User: The target is the CRAL-TRIO domain of human SEC14-like protein 5.

Target sequence: PPALLEEFYAGGWHYQDIDGRPLYILRLGQMDTKGLMKAVGEEALLRHVLSVNEEGQKRCEGSTRQLGRPISSWTCLLDLEGLNMRHLWRPGVKALLRMIEVVEDNYPETLGRLLIVRAPRVFPVLWTLISPFINENTRRKFLIYSGSNYQGPGGLVDYLDREVIPDFLGGESVCNV

Starting binder: SNEERWERFLDVLVEFATDPRVELTKEDRDELLSLVSEAIAADRVTDEQIRELAERYARGRSR

The predicted pose of the binder on its target:
Amino acid sequence: PPALLEEFYAGGWHYQDIDGRPLYILRLGQMDTKGLMKAVGEEALLRHVLSVNEEGQKRCEGSTRQLGRPISSWTCLLDLEGLNMRHLWRPGVKALLRMIEVVEDNYPETLGRLLIVRAPRVFPVLWTLISPFINENTRRKFLIYSGSNYQGPGGLVDYLDREVIPDFLGGESVCNV
Amino acid sequence: SNEERWERFLDVLVEFATDPRVELTKEDRDELLSLVSEAIAADRVTDEQIRELAERYARGRSR
């Protein structure tokens, strides 16, 4: 399962944001969530999500040491290009809800910012299904860019250096997630 | 066509999810997920499913 998760779970740690927070990139719309769940099972997915959060804390410690000031949270960049009706498959959504609950319980206050780009029109449907399970403090960390607003001034460059912004989003960084 | 039915189904879903006059209950969300998952499993959407969703939306607006 770890090799399958590394290959097919479309997420990875990718440098830091402009404030020194570790940056995690997740391309949810690129994931075959049904196929992955069938291949590795819900428990393996949960363990993977927990391991991502453990690595996030470790990277925060690294940033703290490197910068000489406290870094206790990370930034997540969520690219929703490719999200479609198949991502609303009930067992996948239920697994996501369980993951949200476990992460909130075990890693409170570790998310500093969630940058959401390229959300297609199906996204509000997913949002309505999951948002009641996300606490208000976490929801305040969300920044959802409309259309192409993540590009240019006022966009991702407010939070990420161009050298860190993935090439698939118009930046200069080769990003293999 | 099936593509047209999927687009109409999505249209109704988006309206249901974003209409400020609708107060979605826990039951509404579960039923919505069930209806969508049924369509996904069948790899098609029927006119009956679209009508059922539209009726649920209309009821949700009235509460």
């Amino acid at each position: 399962p770890p090799a399958l998760l590394e290959e097919f779970y479309a997420g990875g740690w990718h440098y830091q944001d402009i404030d020194g927070r570790p940056l995690y990139i997740l391309r949810l719309g690129q994931m075959d969530t049904k196929g992955l769940m069938k291949a590795v099972g819900e428990e393996a997915l949960l363990r993977h999500v927990l391991s991502v959060n453990e690595e996030g804390q470790k990277r925060c410690e690294g940033s703290t040491r490197q910068l000489g000031r406290p870094i206790s949270s990370w930034t997540c960049l969520l690219d929703l290009e490719g999200l479609n009706m198949r991502h609303l498959w009930r067992p996948g959504v239920k697994a996501l809800l369980r993951m949200i609950e476990v992460v909130e319980d075990n890693y409170p206050e570790t998310l500093g910012r969630l940058l959401i780009v390229r959300a297609p029109r199906v996204f509000p449907v997913l949002w309505t299904l999951i948002s009641p399970f996300i606490n208000e403090n976490t929801r305040r960390k969300f920044l959802i860019y409309s259309g192409s607003n993540y590009q240019g001034p006022g966009g991702l460059v407010d939070y990420l250096d161009r050298e860190v912004i993935p090439d698939f989003l118009g930046g200069e960084s080769v990003c293999n997630v | 066509s099936n593509e047209e039915r999927w687009e109409r189904f999505l249209d109704v879903l988006v309206e249901f999810a974003t209409d400020p006059r609708v107060e979605l209950t826990k039951e509404d969300r579960d039923e919505l997920l069930s209806l969508v998952s049924e369509a996904i499993a069948a790899d098609r959407v029927t006119d009956e499913q679209i009508r059922e969703l539209a009726e649920r939306y209309a009821r949700g607006r009235s509460r």

Advisor: All structures and outcomes here are computed predictions, with no experiment behind them.

User: What does R29→K do to the binder?

Advisor: The modelled interface deteriorates sharply, so the starting design stays. R29, in the binder's second helix, rests against target L129 and P132, while lysine reaches only L129. The charge is unchanged, which points to side-chain shape, though the lost contact hardly explains so large a drop.

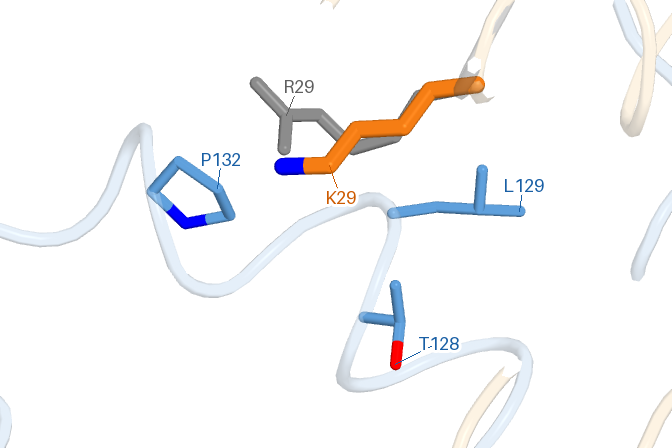
R29→K near target T128, L129 and P132, with the old side chain gray, the new one orange and target residues blue. Throughout, dashed lines are the polar contacts of just the one model drawn; the text counts only contacts that most of the models share.

User: What about V14→W in the first helix?

Advisor: This variant is expected to be a much weaker binder than the start. V14 only grazes target R121 and V125, and with tryptophan the binder has no reliable placement. The edge of the interface may lack room for so large a ring.

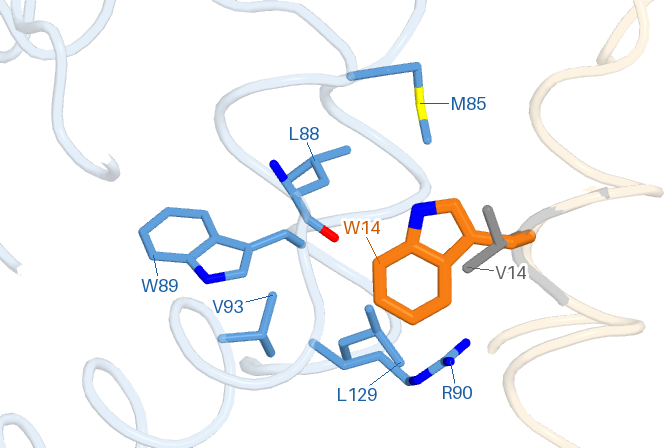
V14→W, shown with target M85, L88, W89 and R90.

User: And D11→A + V36→L + S37→W?

Advisor: Together they are predicted to be severely damaging. In the starting binder, D11 forms a salt bridge with target R121, V36 sits against target M85 and L88, and S37 hydrogen-bonds to the backbone of target R90. The variant has no dependable pose, and the blame cannot be divided among its substitutions.

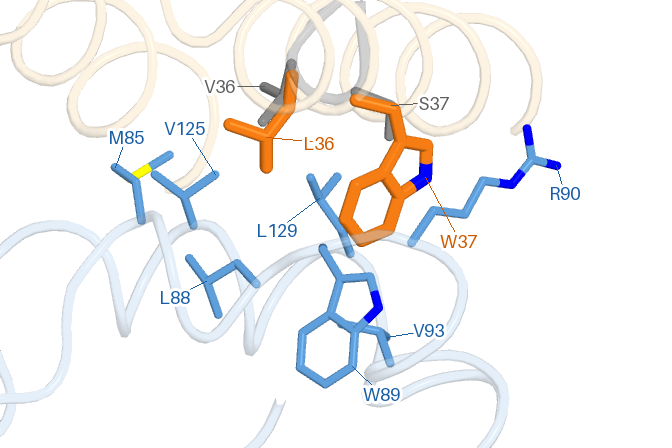
S37→W and V36→L, shown with target M85, L88, W89 and R90.

User: How does D11→A + V14→A + T46→D fare?

Advisor: The modelled interaction gets weaker, and the binder sits differently. A11 cannot keep the salt bridge to target R121, A14 merely brushes target M85 and V125, and loop position 46 makes no lasting contact before or after. The lost charge pair is a plausible cause, though it is not isolated.

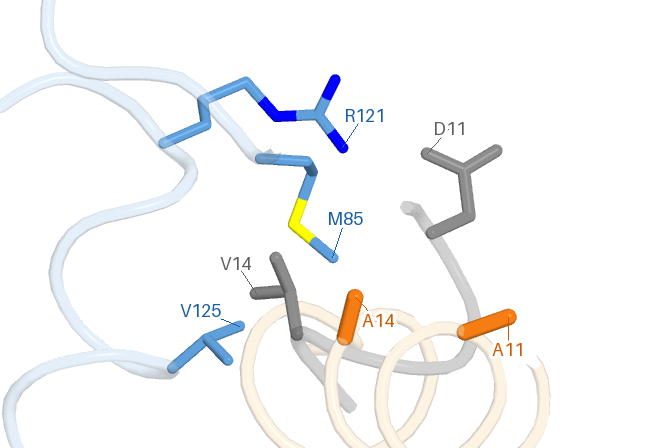
V14→A and D11→A with target M85, R121 and V125.

User: What happens with D30→W + S37→W?

Advisor: The modelled interface deteriorates greatly. Both original residues, on the second helix, make hydrogen bonds with target R90. Replacing these small polar groups with bulky rings may crowd that region, but the resulting pose is too uncertain to tell.

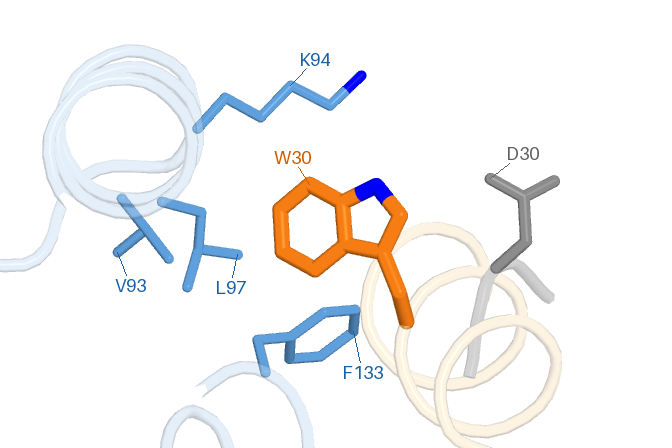
D30→W with target V93, K94, L97 and F133.

User: And D11→Y + L13→Y?

Advisor: A far weaker binder is expected. Tyrosine removes the charge that pairs D11 with target R121, and puts a larger, polar-tipped ring where L13 meets target M85 and V125. Either could matter, and no trustworthy pose emerges to show new contacts.

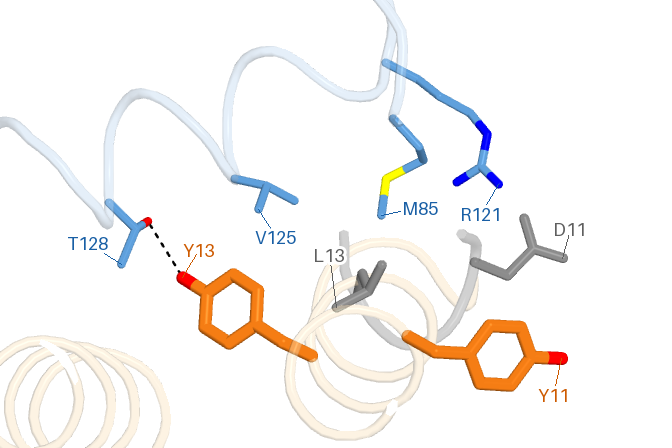
L13→Y and D11→Y with target M85, R121, V125 and T128.

User: What comes of D30→V + S34→W?

Advisor: The modelled interaction gets much weaker. Both hydrogen bonds to target R90 disappear, although W34 lies against that arginine. Binder K26 and I40 gain contacts with target F133 and M85, respectively, while binder F9, L24 and R29 lose theirs with target M85, T128 and L129. The new packing apparently fails to cover the losses.

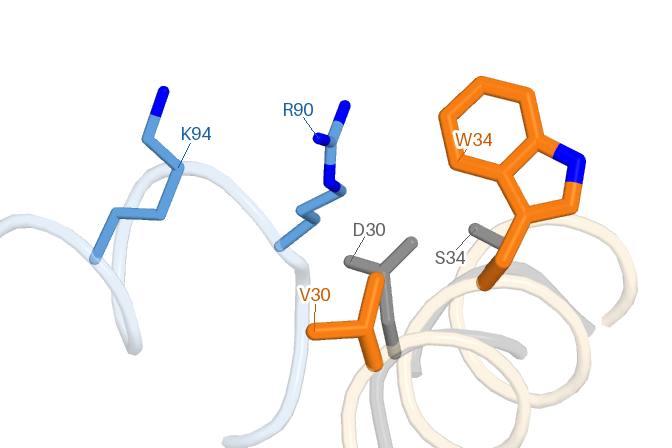
S34→W and D30→V with target R90 and K94.

User: How about L10→F + D11→A + V36→L?

Advisor: This set is predicted to be highly damaging. Binder L10 originally nestles against target M85, R121 and V122. The variant enlarges both it and V36 while removing the acid that pairs with target R121. It cannot be placed with confidence, so no individual substitution can be blamed.

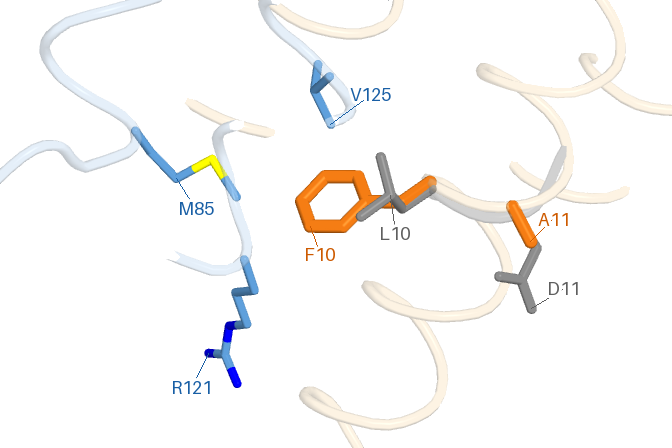
L10→F and D11→A with target M85, R121 and V125.

User: What does L13→Y + D30→Q + S37→D give?

Advisor: The modelled interface deteriorates badly, leaving no reliable pose. The substitutions alter the leucine lying on target M85 and V125, along with both side chains at positions 30 and 37 that face target R90. The contacts do not reveal which change matters most.

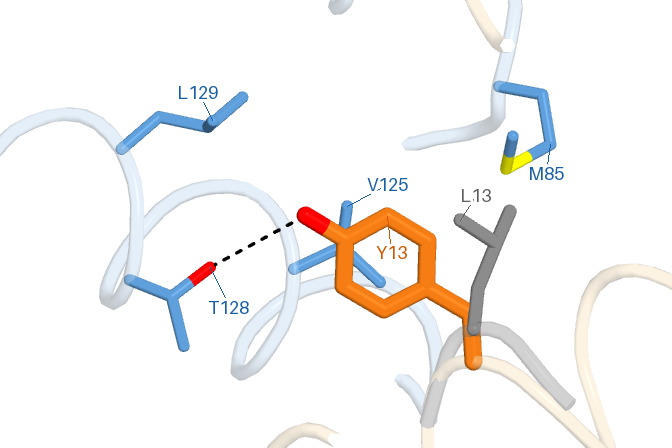
L13→Y with target M85, V125, T128 and L129.

User: And V36→Y alone?

Advisor: It is expected to be a much weaker binder, so the start remains the best design so far. V36 fits against the hydrophobic target residues M85 and L88. Tyrosine is probably too large for that space, although the variant's placement is uncertain.

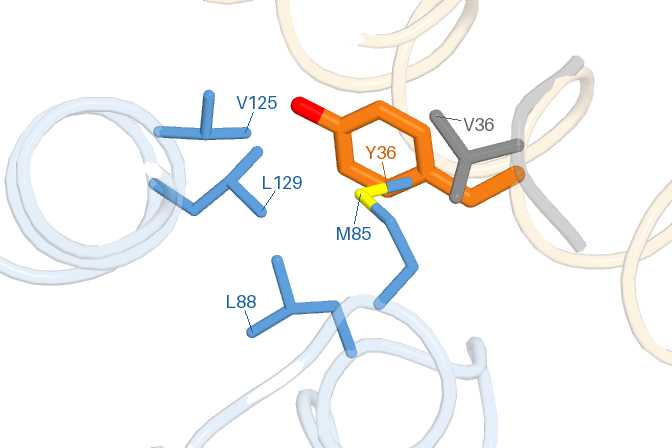
V36→Y with target M85, L88, V125 and L129.

User: What is the effect of A41→E?

Advisor: The modelled interface improves greatly, and this becomes the best design so far. A41, near the end of the second helix, has no stable contact with the target. Glutamate reaches out to form a salt bridge with target K34 and a hydrogen bond with target W89. The gain likely comes from adding polar partners at a previously unused position.

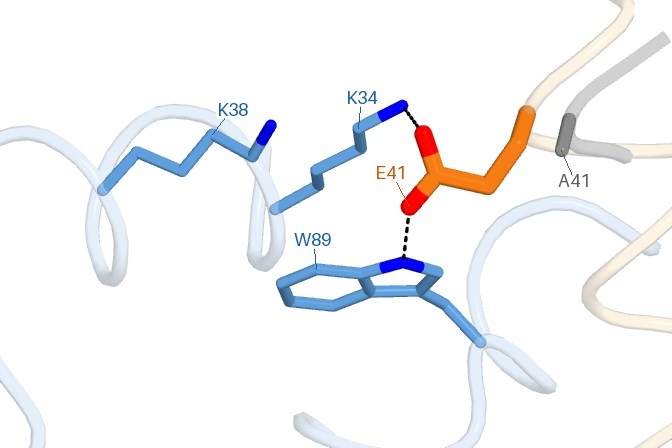
A41→E with target K34, K38 and W89.

User: With E41 in place, what does D11→E + V14→I do?

Advisor: The modelled interaction gets weaker, and neither substitution is kept. E11 retains the charge but loses the salt bridge to target R121, which I14 now leans on. Binder L10 and T18 lose contact with target R121 and P124, and binder D30 loses a salt bridge to target K94. Charge alone may not suffice at position 11, though the isoleucine could also be responsible.

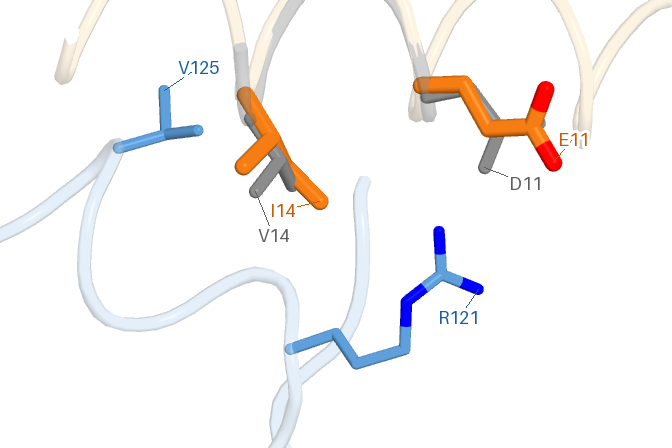
V14→I and D11→E with target R121 and V125.

User: And D30→E + S37→N?

Advisor: The pair is predicted to be advantageous and joins E41 in the best design so far. E30 keeps the salt bridges that D30 makes with target R90 and K94 in the E41 design, but drops a backbone hydrogen bond. N37 preserves the hydrogen bond to the backbone of target R90 and adds packing against that residue, while binder I40 loses contact with target R86. A closer fit around R90 may explain the gain, but neither substitution can claim it alone.

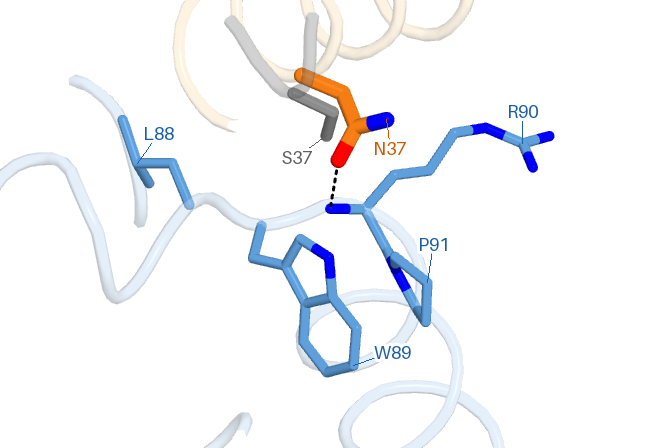
S37→N with target L88, W89, R90 and P91.

User: How does V14→Y + R29→I + N37→Q compare?

Advisor: It is expected to be a weaker binder than the best design so far. Packing spreads: Y14 meets target R121 and P124, I29 adds target F133, and Q37 adds target P91. However, the hydrogen bonds from R29 and N37 to the target backbone at T128 and R90 vanish, as do the contacts of binder T18 and I40 with target P124 and L88. These losses may outweigh the gains, even with a new backbone hydrogen bond between binder A17 and target T128.

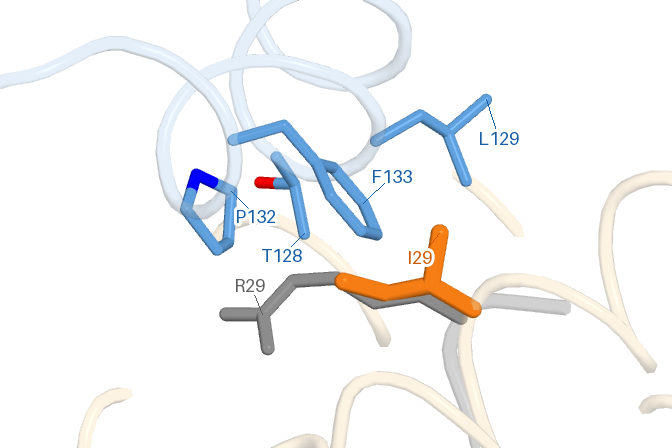
R29→I with target T128, L129, P132 and F133.

User: What about L13→I?

Advisor: The modelled interface deteriorates, so leucine stays. Isoleucine still touches target M85 and V125, and binder I40 even regains target R86, so the contacts do not explain the result. Branching closer to the backbone may suit this helical site less well.

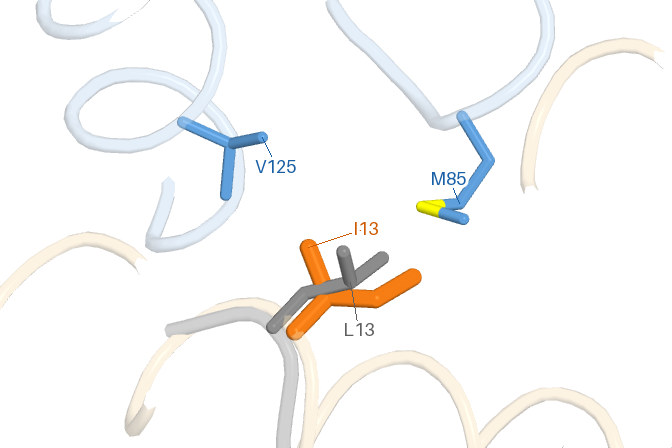
L13→I with target M85 and V125.

User: And R29→A + S34→I + V36→I?

Advisor: The combination is predicted to be tolerated, with essentially no change, and is not carried forward. A29 keeps target L129 but gives up P132 and the hydrogen bond to T128. I34, like the serine, only skims target R90. I36 adds target L129 to its contact with L88, and binder K26 and L32 pick up target P132 and L129. This extra packing may offset the missing arginine.

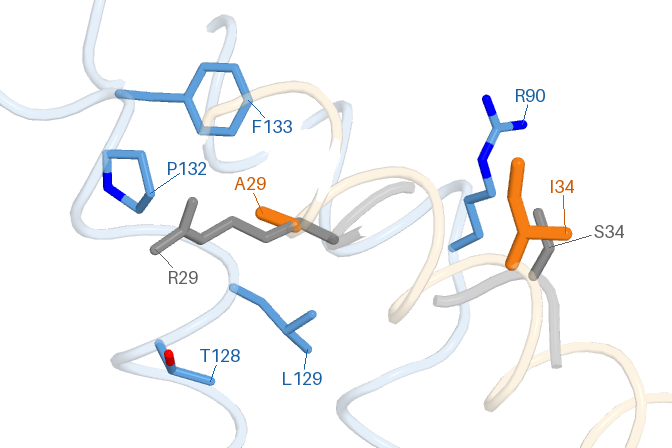
R29→A and S34→I with target R90, T128, L129 and P132.

User: What happens with L10→F + F16→L + V36→I?

Advisor: The modelled interaction gets slightly stronger, making this the best design so far. F10 holds target R121 and V122 and also reaches M85, which L10 no longer does in the preceding design. Position 16 makes no steady contact either way, and I36 stays on target L88. Binder K26 and L32 gain target P132 and L129, while binder A17 and R29 lose target T128 and L129. Fuller hydrophobic packing may help, but the small gain belongs to the whole set.

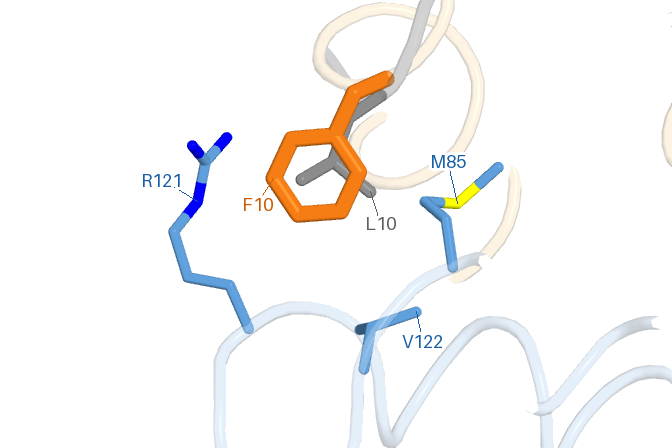
L10→F with target M85, R121 and V122.

User: What does D11→W do?

Advisor: It is predicted to be severely damaging, so D11 stays. Tryptophan cannot form the salt bridge with target R121, and the binder no longer settles into a credible pose. Here the effect traces to position 11 alone, though added bulk may contribute alongside the lost charge.

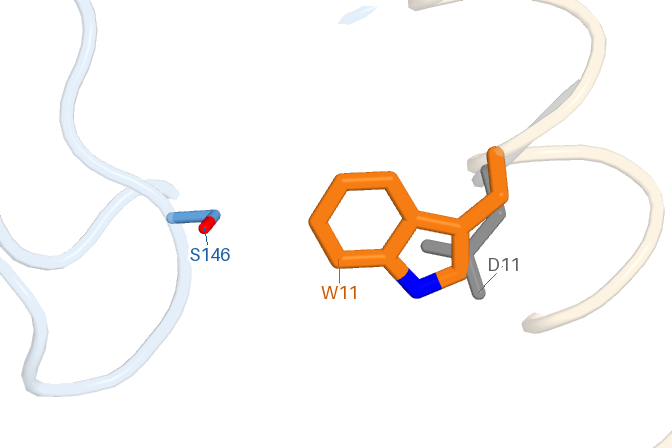
D11→W, shown with target S146.

User: Which design is best overall?

Advisor: It carries L10→F + F16→L + D30→E + V36→I + S37→N + A41→E. Its interface is modelled with confidence, and it is expected to be a much stronger binder than the start.

Final binder: SNEERWERFFDVLVELATDPRVELTKEDREELLSLINEAIEADRVTDEQIRELAERYARGRSR

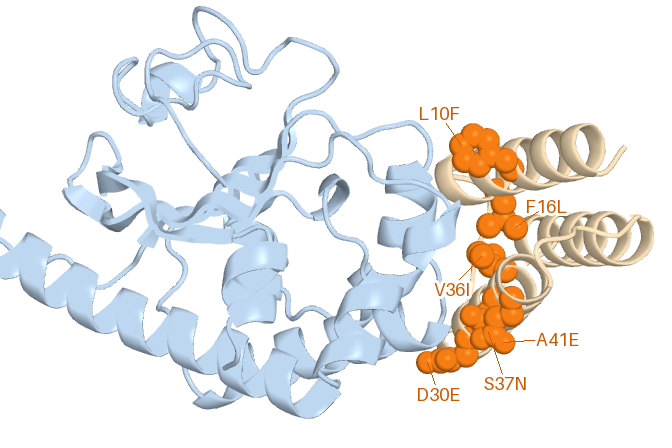
The final complex, with the target pale blue, the binder pale orange and side chains that differ from the start as orange spheres.

User: What does this target want from a binder?

Advisor: The predictions favor a closely fitted hydrophobic center bordered by acids. On the first helix, binder W6, F9, F10 and L13 gather around target M85, with F10 and L13 extending to V122 and V125. On the second, binder L32, L33, I36 and I40 cover target L88, W89, V93 and L129.

Around that center, binder D11 pairs with target R121, E30 with target R90 and K94, and D43 with target R86. Position 37 suits a small hydrogen-bonding residue, such as asparagine, facing the backbone of target R90. Glutamate at 41 gives the clearest single gain; its hydrogen bond to target W89 persists in the final model, although its salt bridge to target K34 does not.

The predictions disfavor tryptophan at binder positions 11 and 14, tyrosine at 36, isoleucine at 13 and lysine at 29, though alanine at 29 is tolerated in one combination. Every variant replacing D11, L13 or V14 fares worse, often alongside other substitutions. Overall, they favor keeping those residues, enlarging the hydrophobic center only modestly, and placing acids within reach of the target's basic side chains.